The surface this nanobody covers is a broad, mostly β-stranded face with loops along its edges. It mixes aromatic side chains with charged ones, so a binder has to offer both greasy contact and well-placed charge. It belongs to the target, a variable lymphocyte receptor B cassette from the sea lamprey *Petromyzon marinus*; such receptors serve jawless fish as antibodies serve us.

Target sequence: SCSVFYGFQRTNCEAKGLSSVPSEIPDNTQWLNLNSNRMESLPEGVFDRVVPHSLALYDNQLSALPAGVFDRLINLKELYFSNNQLTSLPAGCFDKLTKLMTLHLSSKQLTDLPEGGFDRLVNLQHLGLCCMKLTELPSGAFDKLTRLKQLGLDQN

Starting nanobody: QVQLVESGGGLVQAGGSLRLSCAASGFTGKIETMGWYRQAPGKEREFVAAILRRIDFSYYADSVKGRFTISRDNAKNTVYLQMNSLKPEDTAVYYCAVGLFPSWDEEEGYDYWGQGTQVTVSS

Computed backbone of the complex, before any changes:
Amino acid sequence: SCSVFYGFQRTNCEAKGLSSVPSEIPDNTQWLNLNSNRMESLPEGVFDRVVPHSLALYDNQLSALPAGVFDRLINLKELYFSNNQLTSLPAGCFDKLTKLMTLHLSSKQLTDLPEGGFDRLVNLQHLGLCCMKLTELPSGAFDKLTRLKQLGLDQN
Amino acid sequence: QVQLVESGGGLVQAGGSLRLSCAASGFTGKIETMGWYRQAPGKEREFVAAILRRIDFSYYADSVKGRFTISRDNAKNTVYLQMNSLKPEDTAVYYCAVGLFPSWDEEEGYDYWGQGTQVTVSS
Repeated sequence: SCSVFYGFQRTNCEAKGLSSVPSEIPDNTQWLNLNSNRMESLPEGVFDRVVPHSLALYDNQLSALPAGVFDRLINLKELYFSNNQLTSLPAGCFDKLTKLMTLHLSSKQLTDLPEGGFDRLVNLQHLGLCCMKLTELPSGAFDKLTRLKQLGLDQN
Repeated sequence: QVQLVESGGGLVQAGGSLRLSCAASGFTGKIETMGWYRQAPGKEREFVAAILRRIDFSYYADSVKGRFTISRDNAKNTVYLQMNSLKPEDTAVYYCAVGLFPSWDEEEGYDYWGQGTQVTVSS
């Protein structure tokens, strides 16, 4: 049901009513669009086989992320998972994403960011954190983001 | 059949302004990313700007930030590039590109490309 483009490097699963990540995604997928589905969770190890450098999960119903869910995505440059239902982020969930240039997240249920949660994102240029219920930011939350060009806290 | 048609290029003196347009037709899906690239003679094609559908978020190359503004009209599947304070170094063929994925700085992330429009900035 997902569309595959240009020799299986781009896989579009947008708006397919999915409750889970399909097993039929080609192994060499580099751009994976899972936007606008019905996913409430991600299984542990879901990205062990498919390791894209652009991953989009906007407009799902994710309430939590498994520990280490992104750890294999060491070449990830773009991560988009805004408009979910996250209440927290696992400690160190972004720690392996040292090539990440763009991170967009928002969740109306998320009240805190983990201490040091962005410290390893040394190549990050764009960080979108709109529409959250943050009560305070961890001290020095953005201090390591020396390449940051744009920080969106309410850009909607 | 998908087509991207750029317009608005031309000759302008340094310090001037131009507005490029790119209309996408024949497209059956929703366009997630619309972007502009440029290629000067003897150089590789380089990223200029991109805009995403969902987050209304714009990205710019360092060389154009503050001078160029990208925008899009989703009803017309059209992307625009307002280029102010033009410099001779901005002289290039400008290409629009569109994609179904939120990818902004990599050419392989775009699905369709225009034929290009020439911008020439004289000193």

Residues are numbered sequentially along each chain, not by an antibody scheme. Nothing here is measured: a prediction model supplies the structures, and each effect comes from comparing its assessments of the interfaces.

In the starting model, the binder's third loop (CDR3) does much of the work. Its Phe101 sits among the target's Phe5, Arg10, Thr11, Asn12, Trp31 and Asn33. The second loop (CDR2) lies across the target's Tyr58, Asp59, His104 and His126. Two spots look awkward: binder Glu32, in CDR1, is near target Glu14, and binder Asp105 is near target Glu78, negative facing negative each time.

## Design 1: Pro102Ile

Pro102, in the binder's CDR3, packs against the target's Ala56 and Tyr80, and its backbone hydrogen-bonds to Tyr80. The substitution swaps a rigid ring for a flexible, branched greasy chain. From the prediction, I'd call Pro102Ile a loser for binding the target, so the start remains the best design so far. The model can't place Ile102 reliably. Since isoleucine is also hydrophobic, the loss of proline's rigidity may be what hurts.

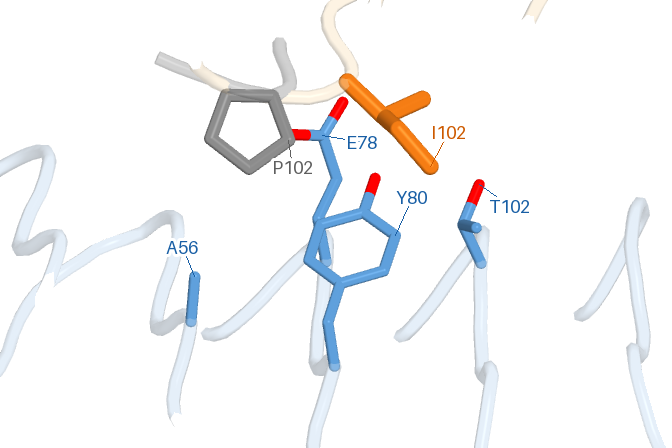
Close-up of Pro102Ile, with the old side chain in gray, the new one in orange and the target's Ala56, Glu78, Tyr80 and Thr102 in blue. In every panel, a dashed line is a polar contact in that particular model; the description keeps to bonds found in a majority of the models.

## Design 2: Phe101Lys and Ser103Asp

Two CDR3 positions change together. Phe101 fills the aromatic and polar patch described above, while Ser103 rests against target Trp31. In terms of binding the target, Phe101Lys with Ser103Asp presumably makes the binder far inferior to the best design so far, which is still the start. Neither new side chain has a dependable modelled position. A likely reason is that lysine brings positive charge, and no aromatic ring, to a site that includes Arg10. The share due to Ser103Asp is unknown.

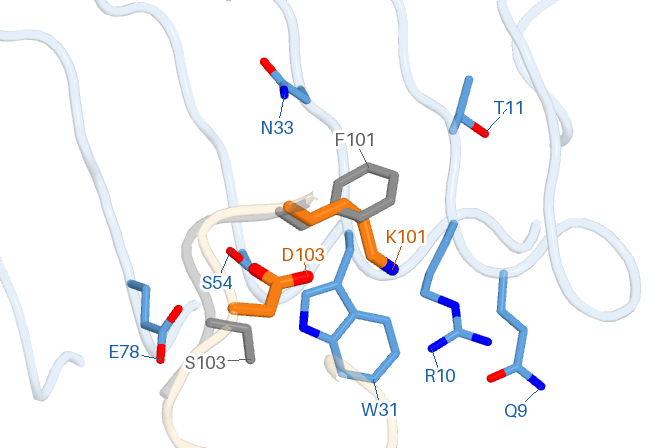
Close-up of Phe101Lys and Ser103Asp, laid onto the earlier design's pose, with target residues Gln9, Arg10, Thr11, Trp31, Asn33, Ser54 and Glu78.

## Design 3: Phe101Trp and Asp111Trp

Phe101 changes again, this time to a larger aromatic. Asp111, near the end of CDR3, packs on the target's Tyr6 and forms a salt bridge with Arg10; tryptophan replaces it too. The binder with Phe101Trp and Asp111Trp is predicted to underperform the best design so far by a wide margin, and the start stays in place. The model is unsure where either tryptophan goes. Tryptophan may be too big for the space phenylalanine fills, and the second substitution removes a negative charge facing Arg10. The pair can't be separated here.

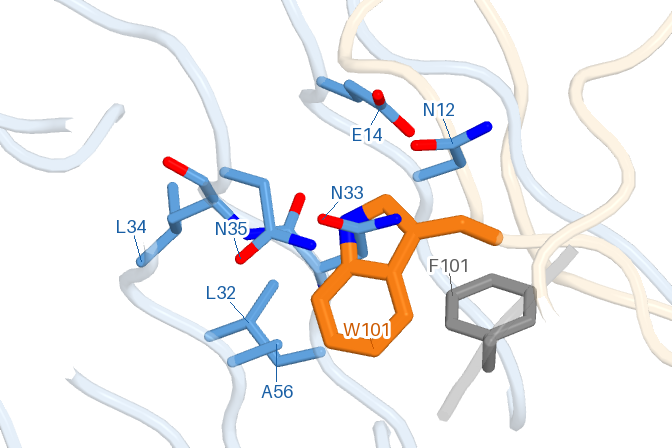
Close-up of Phe101Trp, laid onto the earlier design's pose, with target residues Asn12, Glu14, Leu32, Asn33, Leu34, Asn35 and Ala56.

## Design 4: Leu100Trp and Tyr110Asp

Leu100 packs on target Phe5, and its backbone hydrogen-bonds to Asn33. Tyr110, later in CDR3, only grazes Arg10. Predicted binding with Leu100Trp and Tyr110Asp worsens sharply, so the start is still the best design so far. No trustworthy position emerges for Trp100 or Asp110. Tryptophan's broad, rigid ring may be hard to fit where leucine sits, but Tyr110Asp could be equally to blame.

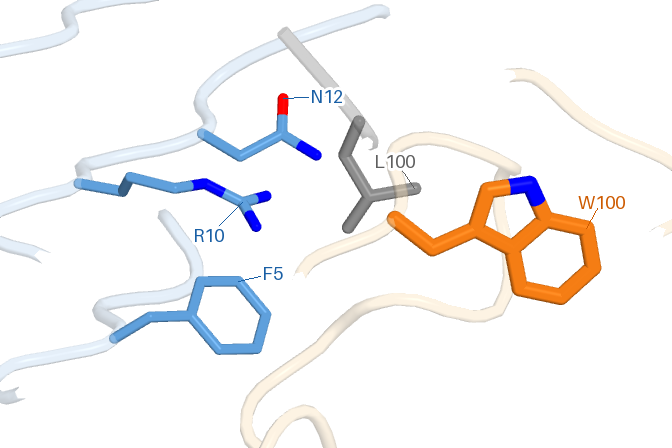
Close-up of Leu100Trp, with target residues Phe5, Arg10 and Asn12.

## Design 5: Tyr59Thr and Asp111Trp

Tyr59, in CDR2, hydrogen-bonds to target His104 and packs on His126. Here it shrinks to threonine, while Asp111, the partner of Arg10, becomes tryptophan. Under Tyr59Thr and Asp111Trp, binding to the target is predicted to be worse, and the start is kept. The model settles on no clear placement for either residue. Threonine keeps a hydroxyl but loses the aromatic ring, a plausible cost beside two histidines, though Asp111Trp may contribute.

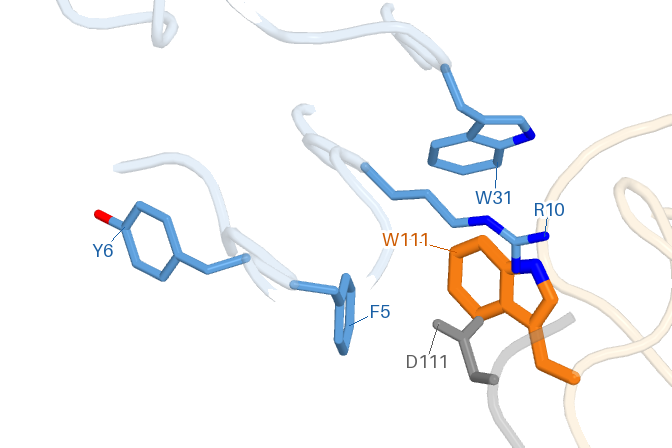
Close-up of Asp111Trp, with target residues Phe5, Tyr6, Arg10 and Trp31.

## Design 6: Tyr59Trp

Now Tyr59 changes alone, from the tyrosine that bonds to His104 and packs on His126 to a larger aromatic. Judging by the model, I'd call Tyr59Trp a loser for binding the target; the start remains the best design so far. Trp59 has no well-defined position. Threonine lacks the ring and tryptophan lacks the hydroxyl, so the site may need both features in a side chain of tyrosine's size.

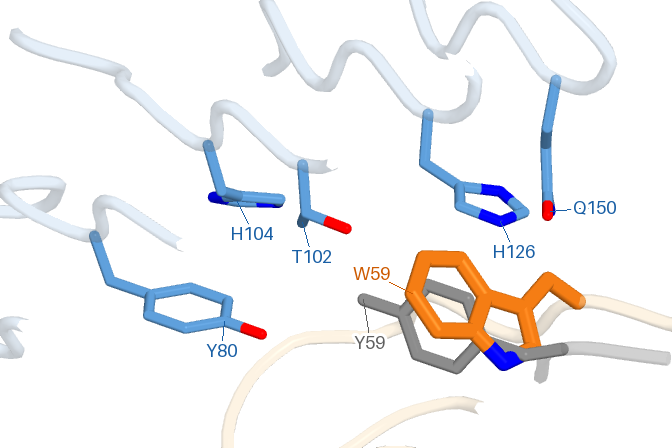
Close-up of Tyr59Trp, with target residues Tyr80, Thr102, His104, His126 and Gln150.

## Design 7: Arg53Lys

Arg53, in CDR2, makes a salt bridge with target Glu14. Lysine keeps the positive charge in a slimmer side chain. In terms of binding the target, Arg53Lys presumably makes the binder on par with the best design so far, so the substitution isn't carried forward. Lys53 holds no lasting contact with the target. Elsewhere, the binder's Phe57 now reaches Leu127, and Ser103 trades its packing on Trp31 for a hydrogen bond to Glu78. These gains may offset the lost salt bridge.

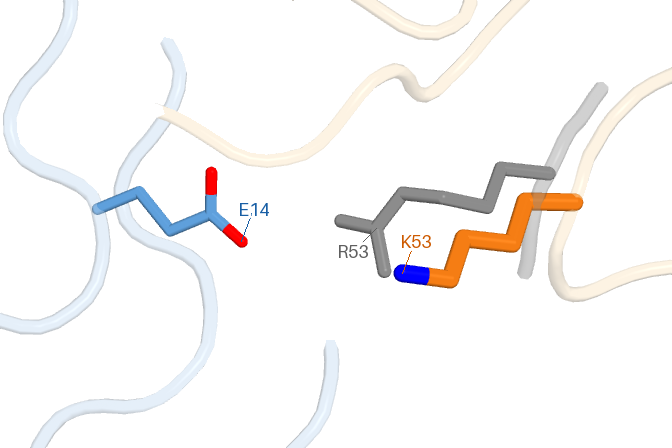
Close-up of Arg53Lys, with target residue Glu14.

## Design 8: Arg54Lys and Leu100Arg

Arg54, in CDR2, packs on target Tyr58 and forms a salt bridge with Asp59. Leu100 packs on Phe5 and hydrogen-bonds to Asn33 through its backbone. The binder with Arg54Lys and Leu100Arg is predicted to match the best design so far, and the start stays. Lys54 keeps both contacts and also packs on Asp59, while Arg100 preserves everything Leu100 did. Binder Trp104 loses its hydrogen bond to Thr102. Preserved charge at 54 probably helps explain the small effect.

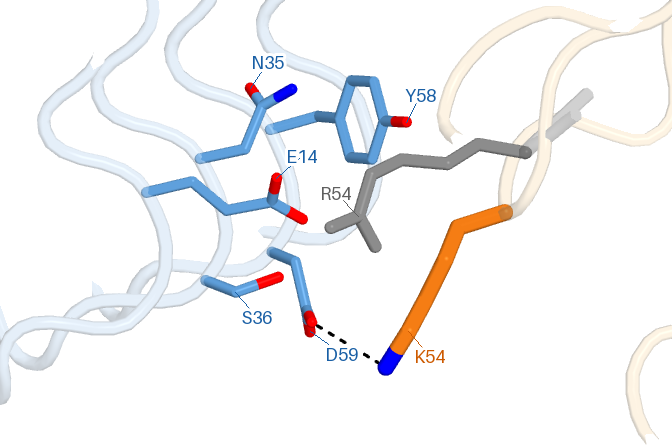
Close-up of Arg54Lys, with target residues Glu14, Asn35, Ser36, Tyr58 and Asp59.

## Design 9: Pro102Gly

Pro102, which packs on the target's Ala56 and Tyr80, loses its side chain altogether. Predicted binding with Pro102Gly worsens, leaving the start as the best design so far. Gly102 can't be placed with confidence. Glycine is both smaller and more flexible. Like isoleucine at this position, it lacks proline's rigid ring, which fits the idea that the ring matters.

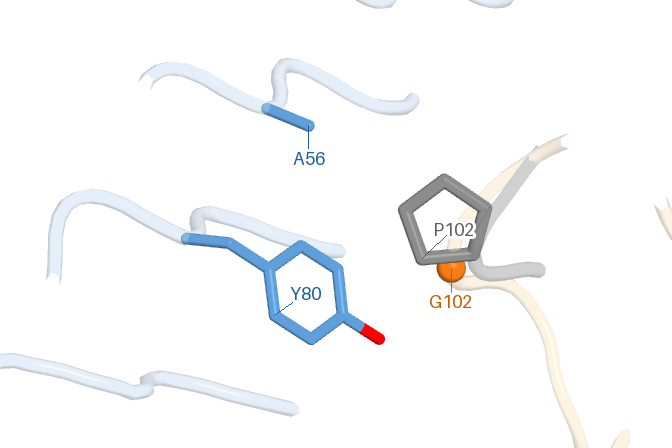
Close-up of Pro102Gly, with target residues Ala56 and Tyr80.

## Design 10: Phe101Gln and Tyr110Gln

Phe101, with its wide set of target neighbors, becomes a polar amide, and so does Tyr110, which only skims Arg10. Under Phe101Gln and Tyr110Gln, binding to the target is predicted to be worse, and the start is retained. Both glutamines lack a reliable modelled position. The loss of the aromatic ring beside Phe5 and Trp31 is a reasonable suspect, but the two substitutions aren't tested apart.

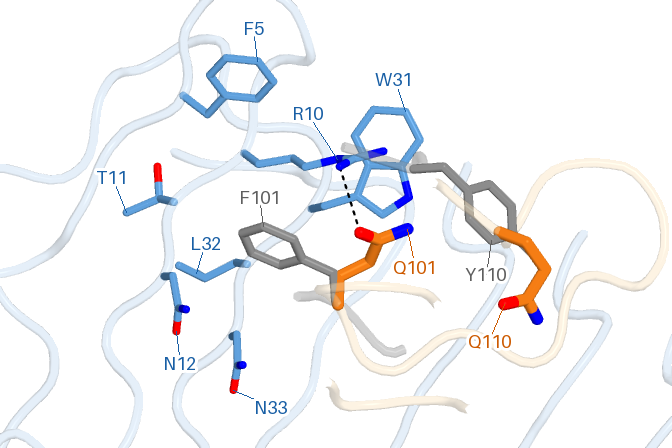
Close-up of Phe101Gln and Tyr110Gln, with target residues Phe5, Arg10, Thr11, Asn12, Trp31, Leu32 and Asn33.

## Design 11: Glu108Lys and Asp111Asn

Glu108, in CDR3, hydrogen-bonds to target Arg10 through its backbone. Asp111 packs on Tyr6 and pairs its charge with Arg10. Going by the prediction, I'd call Glu108Lys with Asp111Asn neutral for binding the target, so neither is carried forward. Lys108 keeps the backbone bond and adds packing on Trp31, whereas Asn111 has no stable contact. The new packing may compensate for the missing salt bridge.

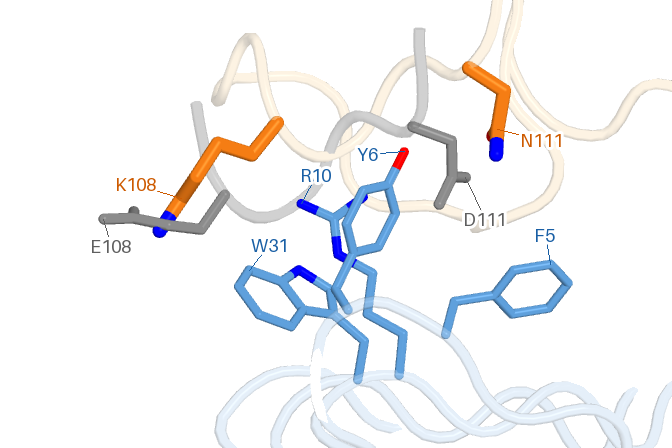
Close-up of Glu108Lys and Asp111Asn, with target residues Phe5, Tyr6, Arg10 and Trp31.

## Design 12: Ser103Ala

Ser103 packs on target Trp31, and alanine removes only its hydroxyl. In terms of binding the target, Ser103Ala presumably makes the binder on par with the best design so far, still the start. Ala103 makes only marginal contact with Glu78 and Tyr80. Around it, binder Phe101 shifts from Phe5 toward Leu32, Glu32 packs on Tyr58, and Asp105 is no longer close to Glu78. So small a change in side chain may simply matter little.

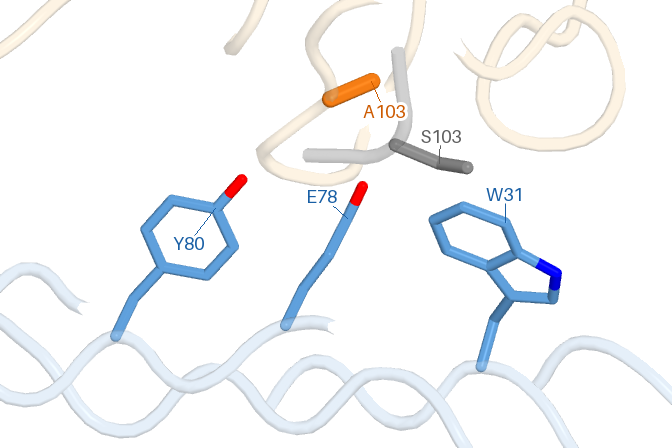
Close-up of Ser103Ala, with target residues Trp31, Glu78 and Tyr80.

## Design 13: Glu32His and Arg54Lys

Glu32, in CDR1, puts its negative charge near target Glu14. Arg54 packs on Tyr58 and pairs with Asp59. The binder with Glu32His and Arg54Lys is predicted to outbind the best design so far, and it takes over that role with both substitutions. His32 hydrogen-bonds to Glu14 and Tyr58 and packs on Glu14, while Lys54 repeats the contacts of Arg54. Phe57 gains packing on Leu127, Gly128 and Leu151; Ser103 loses Trp31. Relief of the clash of charges at Glu14 is a likely contributor, though Glu32His isn't tested alone.

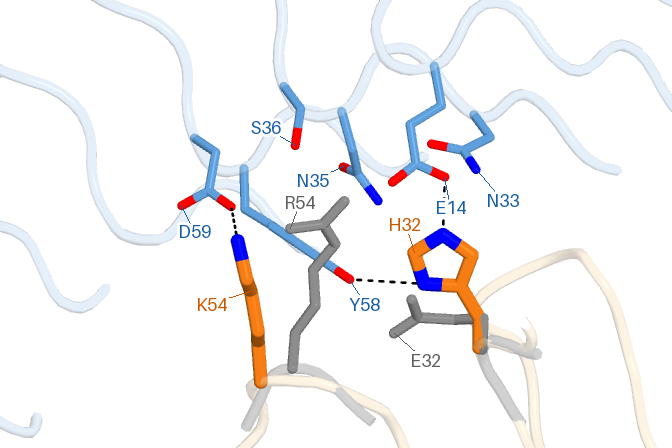
Close-up of Arg54Lys and Glu32His, with target residues Glu14, Asn33, Asn35, Ser36, Tyr58 and Asp59.

## Design 14: Leu52Phe and Phe57Ile

Both changes are in CDR2. Leu52 packs on target Tyr80, and Phe57 now spans His104, His126, Leu127, Gly128, Gln150, Leu151 and Gly152. Predicted binding with Leu52Phe and Phe57Ile worsens, so Design 13 remains the best design so far. Phe52 still packs on Tyr80, but Ile57 keeps only His104. His32 also loses its bond to Glu14, and Lys54 its salt bridge with Asp59. Isoleucine is smaller and not aromatic, which may explain the shrunken contact, though Leu52Phe could play a part.

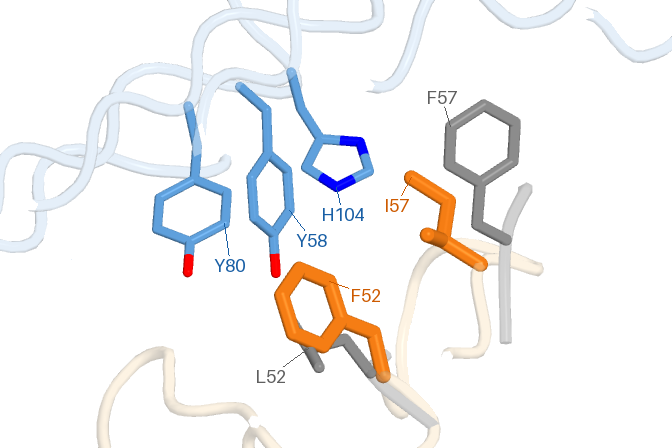
Close-up of Phe57Ile and Leu52Phe, with the old binder laid onto the new pose and target residues Tyr58, Tyr80 and His104.

## Design 15: Trp104Thr and Asp111Gln

Trp104, in CDR3, hydrogen-bonds to target Thr102, packs on His126 and bonds to Glu78 through its backbone. Asp111 forms its salt bridge with Arg10. Under Trp104Thr and Asp111Gln, binding to the target is predicted to be worse, and Design 13 is kept. Thr104 still touches Thr102 and His126 but loses the backbone bond to Glu78; Gln111 packs on Arg10 without the salt bridge. The binder's Asp62 also loses its salt bridge with Lys149. Lost aromatic bulk and lost charge are both plausible causes.

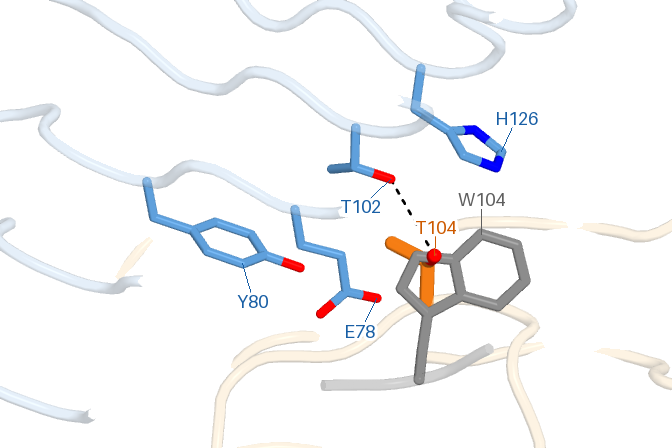
Close-up of Trp104Thr, with target residues Glu78, Tyr80, Thr102 and His126.

## Design 16: Phe57Val and Glu106Asp

Phe57 has the same broad set of neighbors as in Design 14. Glu106, in CDR3, hydrogen-bonds to target His53 and forms a salt bridge with Lys77. On the model's evidence, I'd call Phe57Val with Glu106Asp a loser for binding the target, so Design 13 stays the best design so far. Val57 retains only His104, and Asp106 merely brushes Trp31 and Lys77. Valine, like isoleucine, is probably too small to cover what phenylalanine covers, but the shorter acid may also cost something.

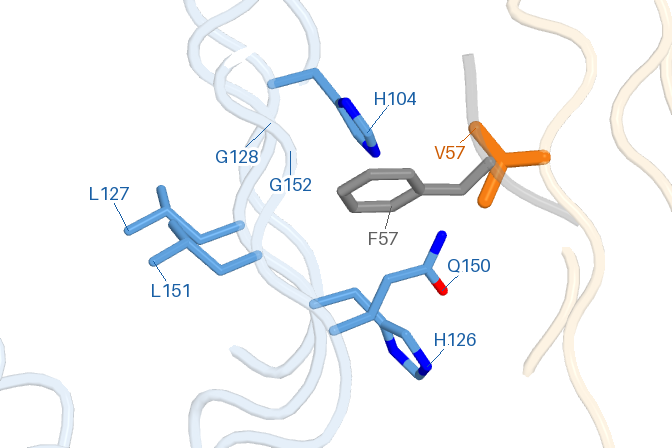
Close-up of Phe57Val, with target residues His104, His126, Leu127, Gly128, Gln150, Leu151 and Gly152.

## Design 17: Gly109Ile

Gly109, in CDR3, has no side chain and barely meets target Arg10 and Trp31. In terms of binding the target, Gly109Ile presumably makes the binder far superior to the best design so far, and it is carried forward on top of Design 13. Ile109 packs on both Arg10 and Trp31. Two contacts disappear: Pro102 with Ala56, and the backbone bond from Tyr110 to Arg10. The likely gain is hydrophobic surface against Trp31 where there was almost none.

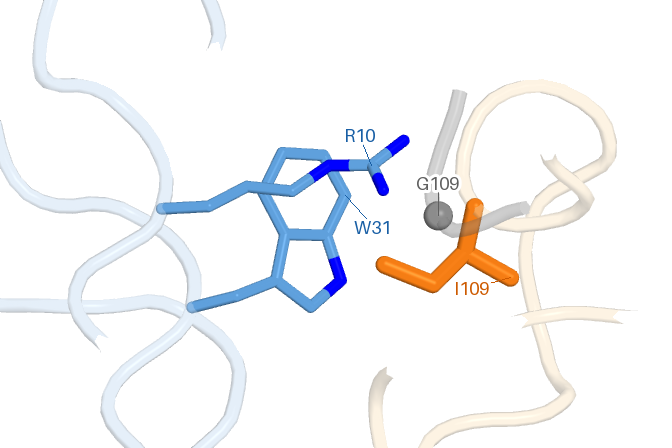
Close-up of Gly109Ile, with target residues Arg10 and Trp31.

## Design 18: Asp105Ile and Glu106Asp

Asp105, in CDR3, packs on target Glu78 and Met101 and bonds to Glu78 through its backbone, yet its negative charge faces that of Glu78. Glu106 pairs with Lys77. The binder with Asp105Ile and Glu106Asp is predicted to outbind the best design so far, and both substitutions are kept. Ile105 packs on Lys77, Glu78 and Met101, and Asp106 keeps the salt bridge with Lys77. Swapping a repelled charge for a greasy side chain beside Met101 is a sensible explanation, though the two changes aren't separated.

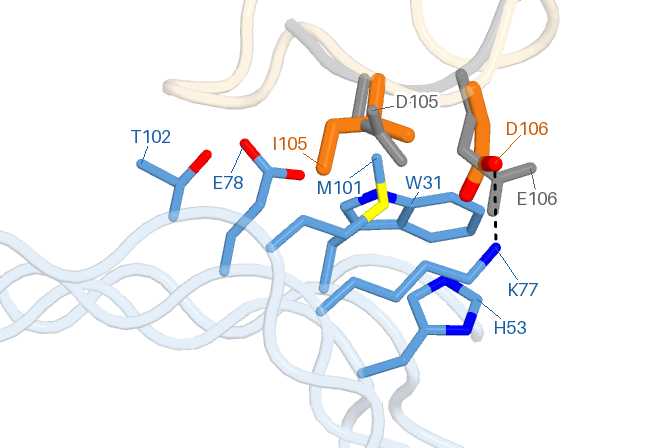
Close-up of Asp105Ile and Glu106Asp, with target residues Trp31, His53, Lys77, Glu78, Met101 and Thr102.

## The overall best

Design 18 is the overall best, predicted to bind far better than the start. It carries Glu32His, Arg54Lys, Asp105Ile, Glu106Asp and Gly109Ile.

Final nanobody: QVQLVESGGGLVQAGGSLRLSCAASGFTGKIHTMGWYRQAPGKEREFVAAILRKIDFSYYADSVKGRFTISRDNAKNTVYLQMNSLKPEDTAVYYCAVGLFPSWIDEEIYDYWGQGTQVTVSS

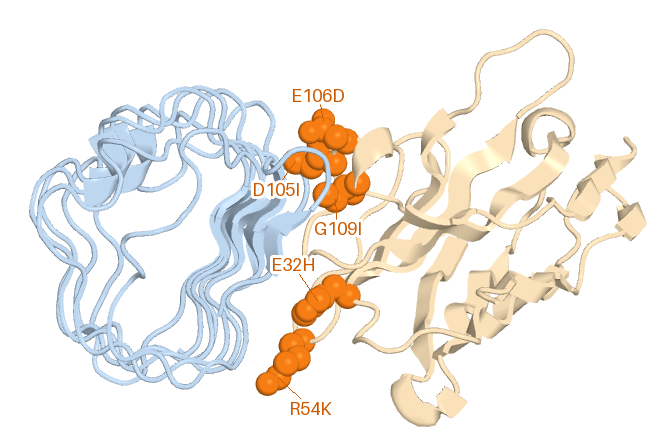
The whole final complex, with the target in pale blue, the binder in pale orange and the side chains that differ from the start as orange spheres.

## What this target wants from a binder

The predictions favor a CDR3 that is hydrophobic at its core. Phe101 is best left alone: lysine, tryptophan and glutamine all lose there, though always alongside a second change. Pro102 has the cleaner case, since isoleucine and glycine each fail alone. Position 109 rewards a greasy side chain against Trp31 and Arg10, the clearest single gain. Leu100 seems to tolerate arginine but perhaps not tryptophan.

In CDR2, the predictions favor tyrosine at 59, where tryptophan fails alone, and a full aromatic at 57, where isoleucine and valine both lose contacts, though in paired changes. Position 54 needs a positive charge for Asp59, and lysine serves as well as arginine appears to.

Charge deserves care. Negative side chains facing Glu14 or Glu78 are best avoided; histidine at 32 and isoleucine at 105 both appear in improved designs, but never alone. An acid at 106 suits Lys77, with aspartate sufficing in the final design. The acid at 111 pairs well with Arg10, yet its value is uncertain, because asparagine there comes out neutral alongside Glu108Lys.